# Side-chain recognition between a minibinder and an acylphosphatase

The starting design is a 94-residue minibinder modelled with its first strand along a strand of an acylphosphatase from Methanogenium, and its second helix reaching across to a neighbouring loop and helix. All structures and outcomes here are computational predictions, and none has been confirmed by experiment.

Target sequence: MERDATGVLQRTVGIIVTGRVQHVGFRACVKKTAQNLAVTGVVMNLPDGTVSIRATAEPVILEKFVSLLYSCPRALVRDVRIADETDCVFDGFSIVFAE

Starting binder: DLSSISLEEFAEKMEGEEAIMLFSDGSYAIFIVVKKGARVRTEDGDEYTFRFKNREVEGVSAKGKNSKESYRKALKAAEKFVKENMEDLLAYLN

Folding the sequences together gives this model.
């Protein structure tokens, strides 16, 4: 865990979301949810049909963030796998896409 | 599908949205939707403005060195962002 400029503890997690989560507006929902909670990070579709998220916030906020992913409309979240990752500073929350 | 809304409508709905395109060579470009088009800044610091007209992404201006490879990457980013996000936008609106 790492403290931000205000002394508040921050934790970075990697999240893999499995289900009907691509091409249904899920990444937009994730970004909006993150912005509402002041979670920073990135969200990206992976070639295997899953969605990858890296998210930094207070642990309690991250728990809320993950719980809200199940509520995204049109998506069907079947599984969410979470792992601690090396602490990282992000500038806001971004959708990333790749070649 | 893309025939459901025009690229101009897409730009209106997505105005202000930012995204990052990652290329297989490890480089990136930053994409932002502007009125009726997009602005793309490549890692080299070049900046391109594209217009969305009907179903086309059309280059309008360039700043910086504007190498052939930088332009190709910027255009690819704009086209791929529209393609990938059109499906998400349509799902959100319906």
């Amino acid at each position: 865990m790492e403290r931000d400029a205000t002394g508040v503890l921050q934790r970075t997690v990697g999240i893999i979301v499995t289900g009907r989560v691509q091409h249904v507006g899920f990444r937009a929902c994730v970004k909006k949810t993150a912005q509402n909670l002041a979670v920073t990070g990135v969200v990206m579709n992976l070639p295997d049909g899953t969605v990858s998220i890296r998210a930094t916030a207070e642990p309690v906020i991250l728990e809320k963030f993950v719980s809200l992913l199940y509520s995204c409309p049109r998506a069907l979240v079947r599984d969410v796998r979470i792992a601690d990752e090396t602490d990282c500073v992000f500038d806001g929350f971004s959708i990333v896409f790749a070649e | 599908d893309l025939s459901s809304i025009s690229l101009e409508e897409f730009a209106e709905k997505m105005e202000g949205e930012e995204a990052i395109m990652l290329f297989s060579d490890g480089s990136y470009a930053i994409f932002i939707v502007v009125k009726k088009g997009a602005r793309v800044r490549t890692e080299d610091g070049d900046e391109y403005t594209f217009r969305f007209k009907n179903r086309e992404v059309e280059g309008v201006s360039a700043k910086g060195k504007n190498s052939k490879e930088s332009y190709r990457k910027a255009l690819k980013a704009a086209e791929k962002f529209v393609k990938e996000n059109m499906e998400d936008l349509l799902a959100y609106l319906n």

Binder Ile20 and Leu22 form backbone hydrogen bonds with target Ile95, Phe97 and Glu99, while binder Ala19, Met21, Lys80 and Phe81 gather around the Phe97 ring. Salt bridges join binder Glu17 to target Lys31, binder Lys76 to target Glu99, and binder Glu84 and Asp88 to target Arg27.

## 1. Binder position 18

Changing glutamate 18 to tryptophan gives a mutant that ranks far worse than the starting design. The glutamate, on the first strand, only grazes target Lys31, yet with tryptophan the binder has no reliable placement. So slight a contact does not explain the loss.

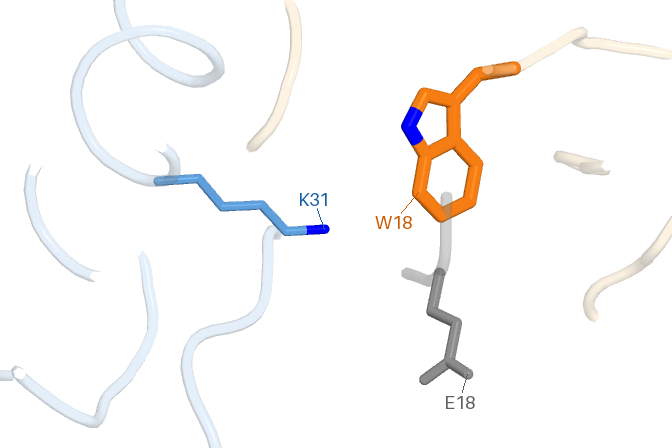
Glutamate 18 to tryptophan, overlaid on the earlier pose, with the old side chain gray, the new one orange and target Lys31 blue. Each close-up shows one of several predicted models, with close polar atoms joined by dashes; a bond that most other predictions lack is treated as absent in the text.

## 2. Binder position 87

The substitution of glutamate 87 to histidine ranks better than the start and is carried forward. The glutamate, on the second helix, brushes target His23. Histidine makes no lasting contact, but neighbouring binder Asp88 now rests against His23, so the benefit may be indirect.

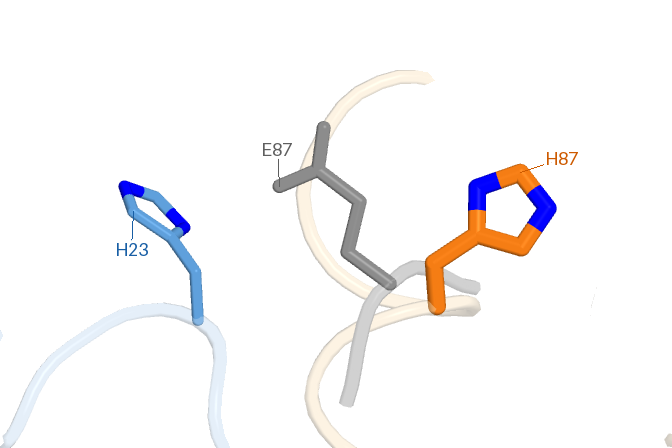
Glutamate 87 to histidine beside target His23.

## 3. Binder positions 20 and 88

Together, isoleucine 20 to valine and aspartate 88 to threonine are predicted to diminish binding greatly. Valine keeps the strand pairing but loses packing against target Ser94 and Val96. Threonine gives up the salt bridge to target Arg27 and the hydrogen bonds to the target backbone at His23, Val24 and Gly25. Either loss could be responsible, and neither substitution is kept.

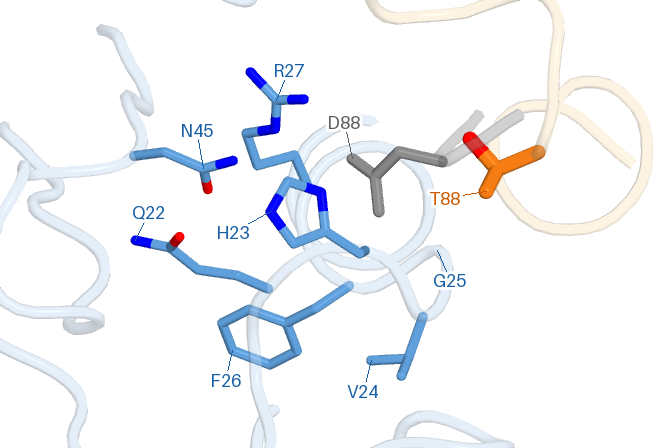
Aspartate 88 to threonine, with the target segment from Gln22 to Arg27.

## 4. Binder positions 17 and 80

A mutant combining glutamate 17 to arginine with lysine 80 to methionine underperforms the best design so far in silico. Reversing the charge at 17 removes the salt bridge to target Lys31. Binder Lys80 lies against target Ala98 and Glu99, whereas methionine only skims Phe97 and Ala98. The two effects cannot be separated.

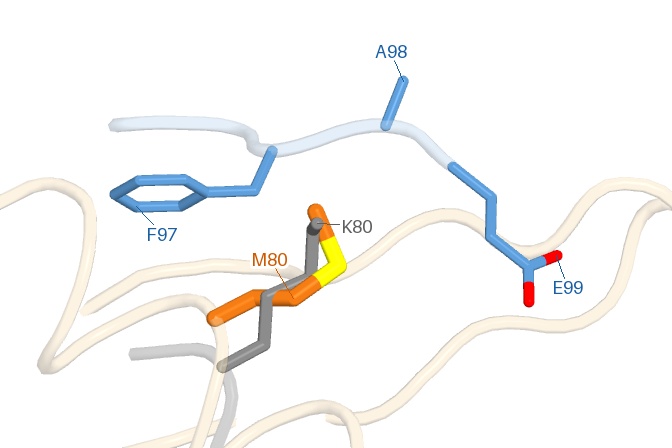
Lysine 80 to methionine near target Phe97, Ala98 and Glu99.

## 5. Binder positions 13 and 85

Lysine 13 to arginine, paired with asparagine 85 to glutamate, is predicted to boost binding substantially, and both are kept. At 85, a hydrogen bond to target Arg27 becomes a salt bridge while contact with target Phe97 persists. Position 13, on the first helix, has no stable target contact with either side chain. The new charge pair is the likelier cause, although it is not tested alone.

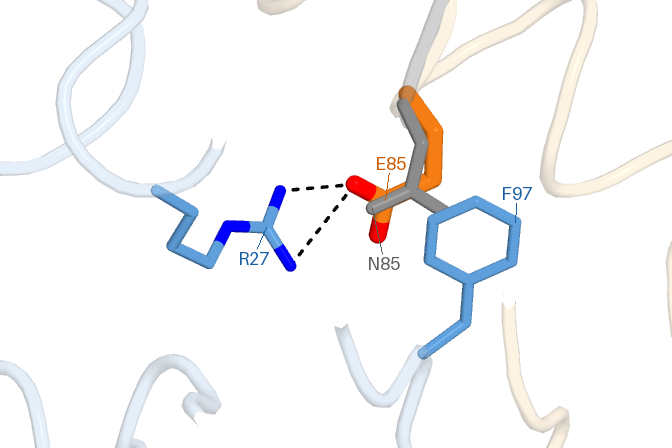
Asparagine 85 to glutamate, with target Arg27 and Phe97.

## 6. Binder position 17

With glutamate 17 to tryptophan, the mutant ranks far below the best design so far. A neutral indole cannot replace the salt bridge to target Lys31, and no dependable pose emerges. Together with the earlier arginine mutant, this suggests that an acid suits the position.

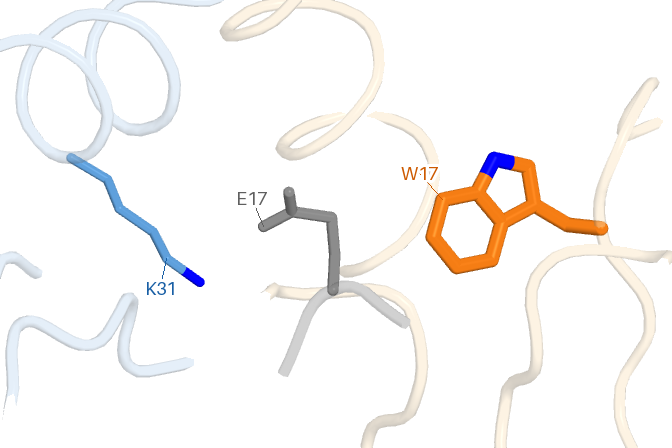
Glutamate 17 to tryptophan, overlaid on the earlier pose near target Lys31.

## 7. Binder position 81

Changing phenylalanine 81 to threonine sharply diminishes predicted binding. Both side chains touch target Phe97 from the second helix, but binder Phe31 loses its contact with that ring, and binder Ala19 its contact with target Ile95. A small polar residue probably supports this hydrophobic cluster less well than an aromatic one.

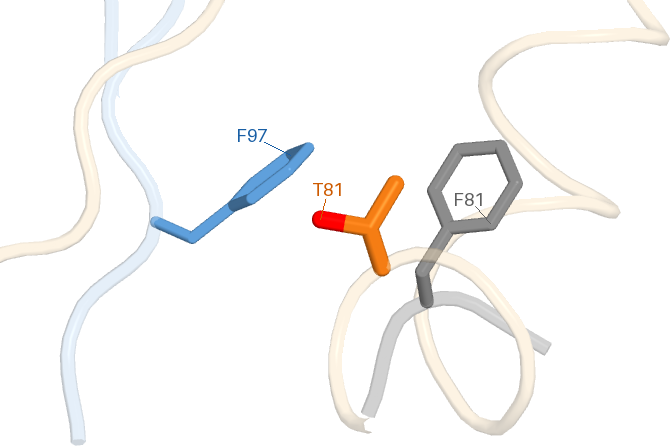
Phenylalanine 81 to threonine beside target Phe97.

## 8. Binder positions 20 and 92

Isoleucine 20 to valine, now with tyrosine 92 to glutamate, ranks far worse. Glutamate gains a salt bridge to target Arg27 but abandons the tyrosine's packing against target Ala28 and Cys29. Valine again loses target Ser94. Lost packing may outweigh the added charge pair, though neither substitution can be blamed individually.

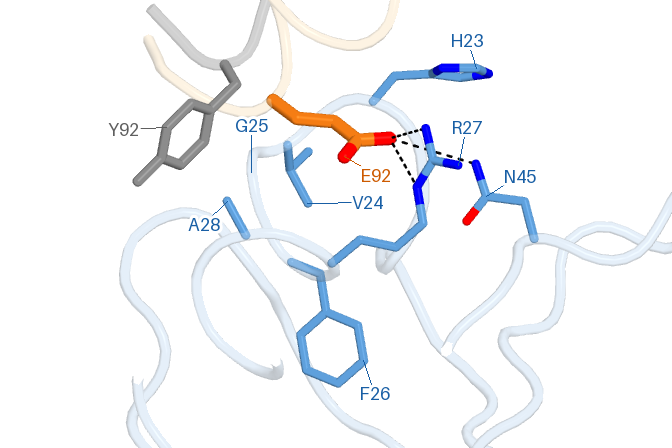
Tyrosine 92 to glutamate near target Gly25, Arg27 and Ala28, with the old binder overlaid on the new pose.

## 9. Binder position 89

The leucine 89 to tyrosine mutant outperforms the best design so far in silico and takes its place. Leucine scarcely reaches target Ala28, whereas tyrosine lies against target Ile95 and Phe97. The longer aromatic side chain appears to extend the hydrophobic contact between binder helix and target strand.

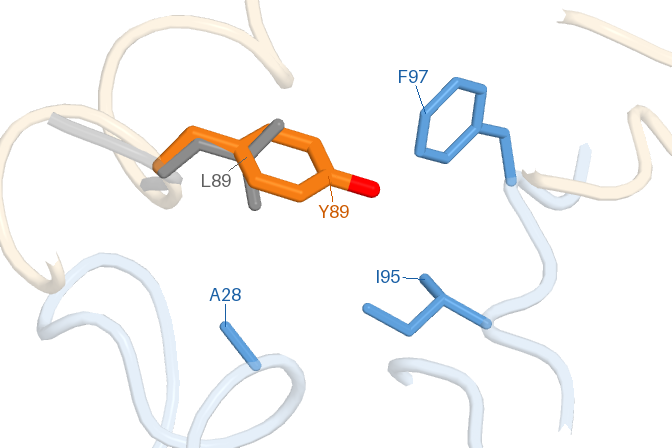
Leucine 89 to tyrosine among target Ala28, Ile95 and Phe97.

## 10. Binder position 91

Alanine 91 to isoleucine ranks worse. Either residue touches target Val24 and hydrogen-bonds through its backbone to target Arg74. Although the first strand gains some contacts, binder His87 parts from target His23 and binder Tyr89 from target Phe97. The branched side chain may nudge the helix out of place.

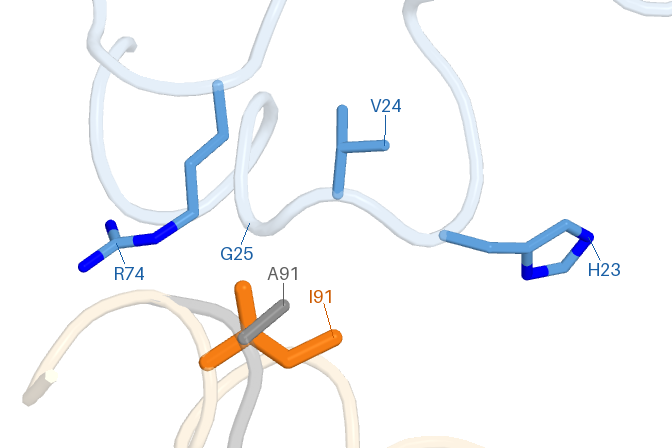
Alanine 91 to isoleucine near target Val24 and Arg74.

## 11. Binder position 19

The substitution of alanine 19 to glycine is predicted to diminish binding severely. The alanine sits against target Ile95 and Phe97, while glycine retains only a glancing contact with Ile95. Binder Phe81 and Tyr89 also lose Phe97. One methyl group seems to hold the cluster together, and glycine's flexibility may also loosen the strand.

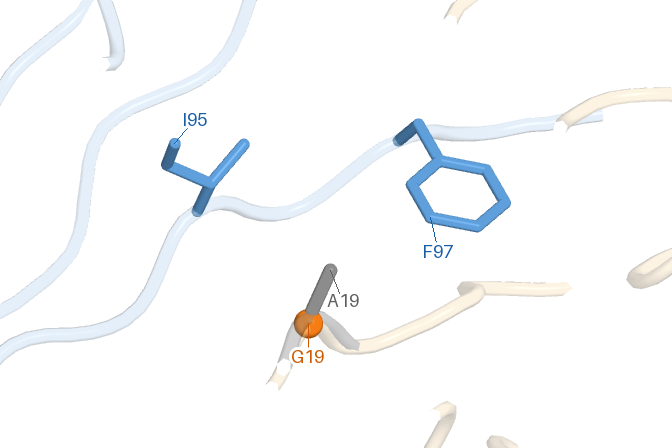
Alanine 19 to glycine beside target Ile95 and Phe97.

## 12. Binder position 88

Changing aspartate 88 to leucine makes the design underperform heavily in silico. Aspartate hydrogen-bonds to the target backbone from His23 to Gly25 and pairs with target Arg27. Leucine does neither and merely brushes His23. This loop seems to act as an anion-binding site, which a hydrocarbon cannot satisfy.

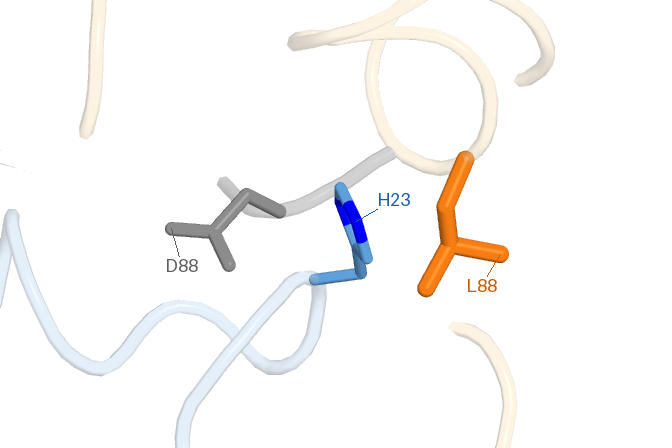
Aspartate 88 to leucine near target His23, with the old binder overlaid on the new pose.

## 13. Binder position 22

Leucine 22 to methionine leaves the ranking essentially unchanged, and leucine stays. Methionine preserves the contact with target Val96 and adds target Met44 and Ala98. The backbone hydrogen bonds to target Phe97 and Glu99, common to both residues, may matter more than extra reach.

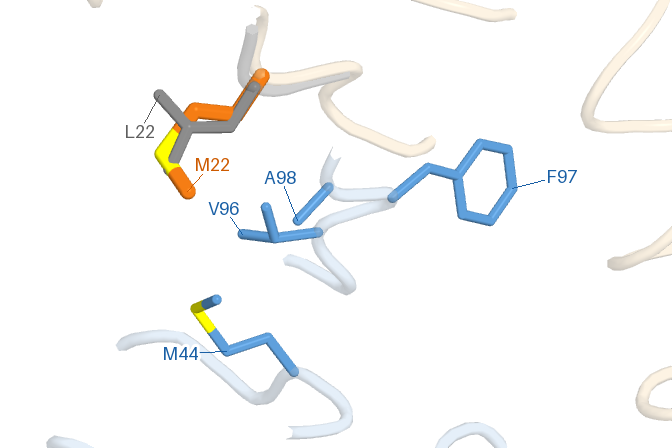
Leucine 22 to methionine, with target Met44, Val96, Phe97 and Ala98.

## 14. Binder positions 23 and 87

Combining phenylalanine 23 to lysine with histidine 87 to tyrosine yields a mutant that ranks far worse. Beforehand, binder Phe23 lightly touches target Glu99 and binder His87 rests on target His23. Afterwards the binder cannot be placed with confidence, so the contacts do not reveal which substitution does the damage.

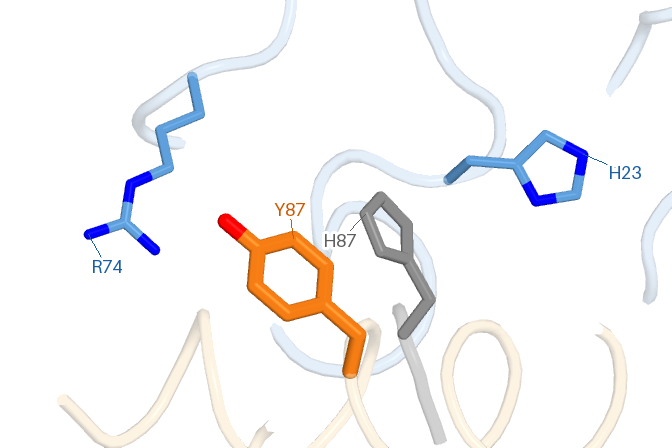
Histidine 87 to tyrosine near target His23 and Arg74.

## 15. Binder position 76

The lysine 76 to arginine mutant ranks about level with the best design so far and is not adopted. Both side chains lie against target Glu99 and form a salt bridge with it, suggesting that either positive group serves.

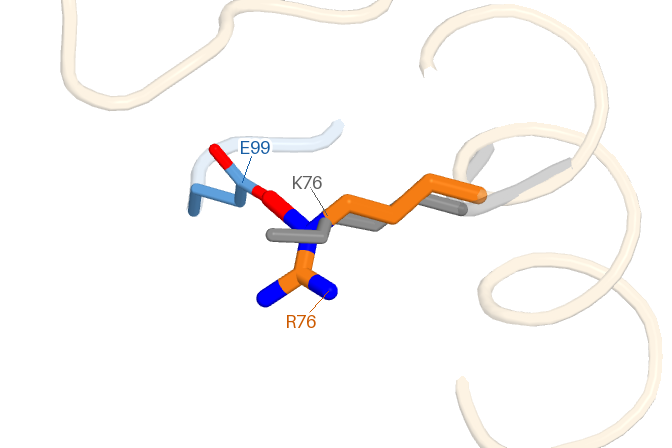
Lysine 76 to arginine beside target Glu99.

## 16. Binder positions 24 and 85

Serine 24 to glutamate and glutamate 85 to valine are jointly predicted to diminish binding. In the binder loop, the serine's side-chain hydrogen bond to target Glu99 gives way to two neighbouring negative charges. Valine still touches target Phe97 but cannot pair with target Arg27, and binder Asp88 loses part of its hold on the target loop. Both substitutions plausibly contribute.

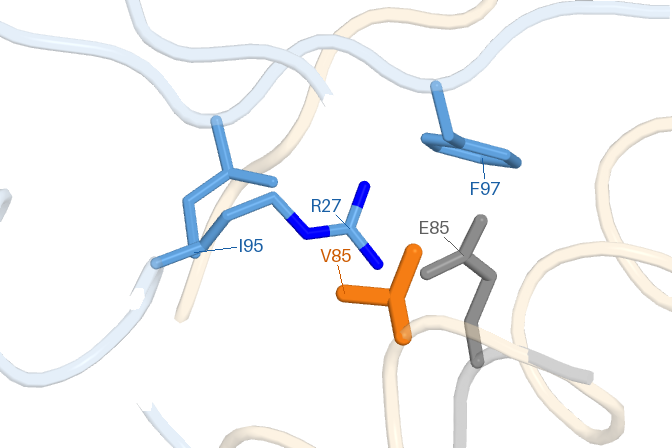
Glutamate 85 to valine, with target Arg27, Ile95 and Phe97.

## 17. Binder position 18

Glutamate 18 to leucine ranks far worse. In the best design so far, the glutamate's backbone hydrogen-bonds to target Lys31. Leucine could in principle do the same, yet like tryptophan it leaves no trustworthy pose. The position may need charge or polarity, for reasons the contacts do not show.

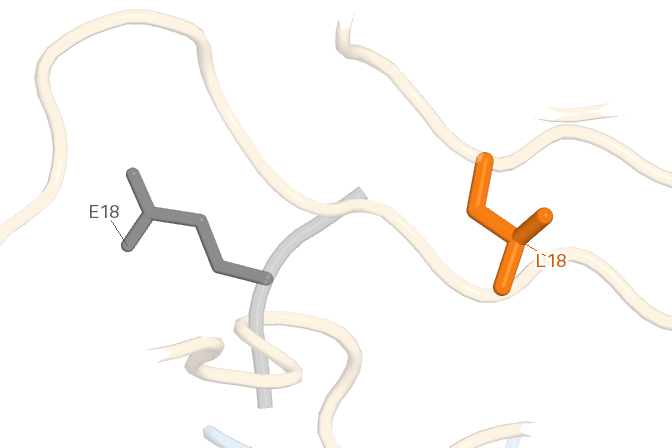
Glutamate 18 to leucine, overlaid on the earlier pose, with no target residue near enough to draw.

## 18. Binder position 88

With aspartate 88 to tyrosine, the mutant underperforms in silico by a wide margin. The ring leans on target His23, but the loop hydrogen bonds and the salt bridge to target Arg27 vanish. Threonine, leucine and tyrosine all lose this network, which points to a need for a compact carboxylate.

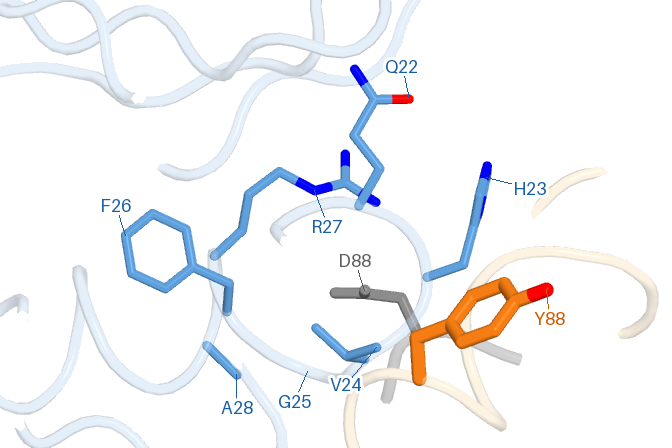
Aspartate 88 to tyrosine, with the target segment from Gln22 to Ala28.

## The final design

The best design overall is mutant 9, which carries lysine 13 to arginine, asparagine 85 to glutamate, glutamate 87 to histidine and leucine 89 to tyrosine. It ranks far better than the start, and its interface is predicted with confidence.

Final binder: DLSSISLEEFAERMEGEEAIMLFSDGSYAIFIVVKKGARVRTEDGDEYTFRFKNREVEGVSAKGKNSKESYRKALKAAEKFVKEEMHDYLAYLN

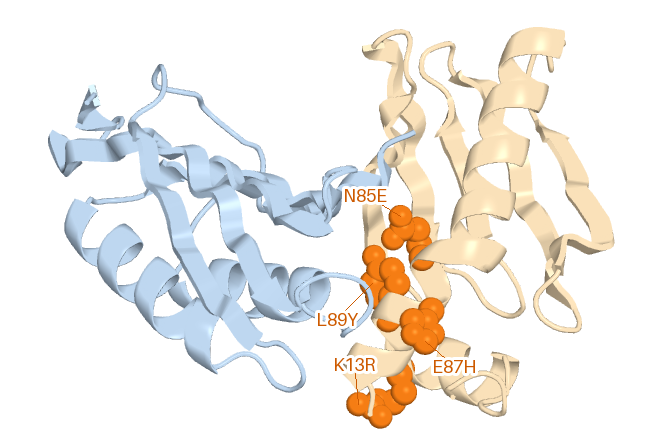
The final complex, with the target pale blue, the binder pale orange and side chains that differ from the start as orange spheres.

## What this target wants from a binder

The predictions favor a binder strand paired with target residues Ile95 to Glu99, and a hydrophobic enclosure for target Phe97. That enclosure draws on alanine at binder position 19 and aromatic rings at 81 and 89. Position 22 accepts leucine or methionine.

They also favor complementary charges around this core. Binder Asp88 engages the target loop from His23 to Gly25 and shares target Arg27 with binder Glu85. An acid at binder position 17 meets target Lys31, and lysine or arginine at 76 meets target Glu99. Histidine is preferred to glutamate at 87.

The predictions disfavor removing the binder's carboxylate at 88, shrinking 19 or 81, enlarging 91 to isoleucine, and placing large hydrophobic residues at 17 or 18. Paired substitutions give weaker grounds for keeping binder Ile20 and Tyr92, and for avoiding an acid at 24 beside target Glu99.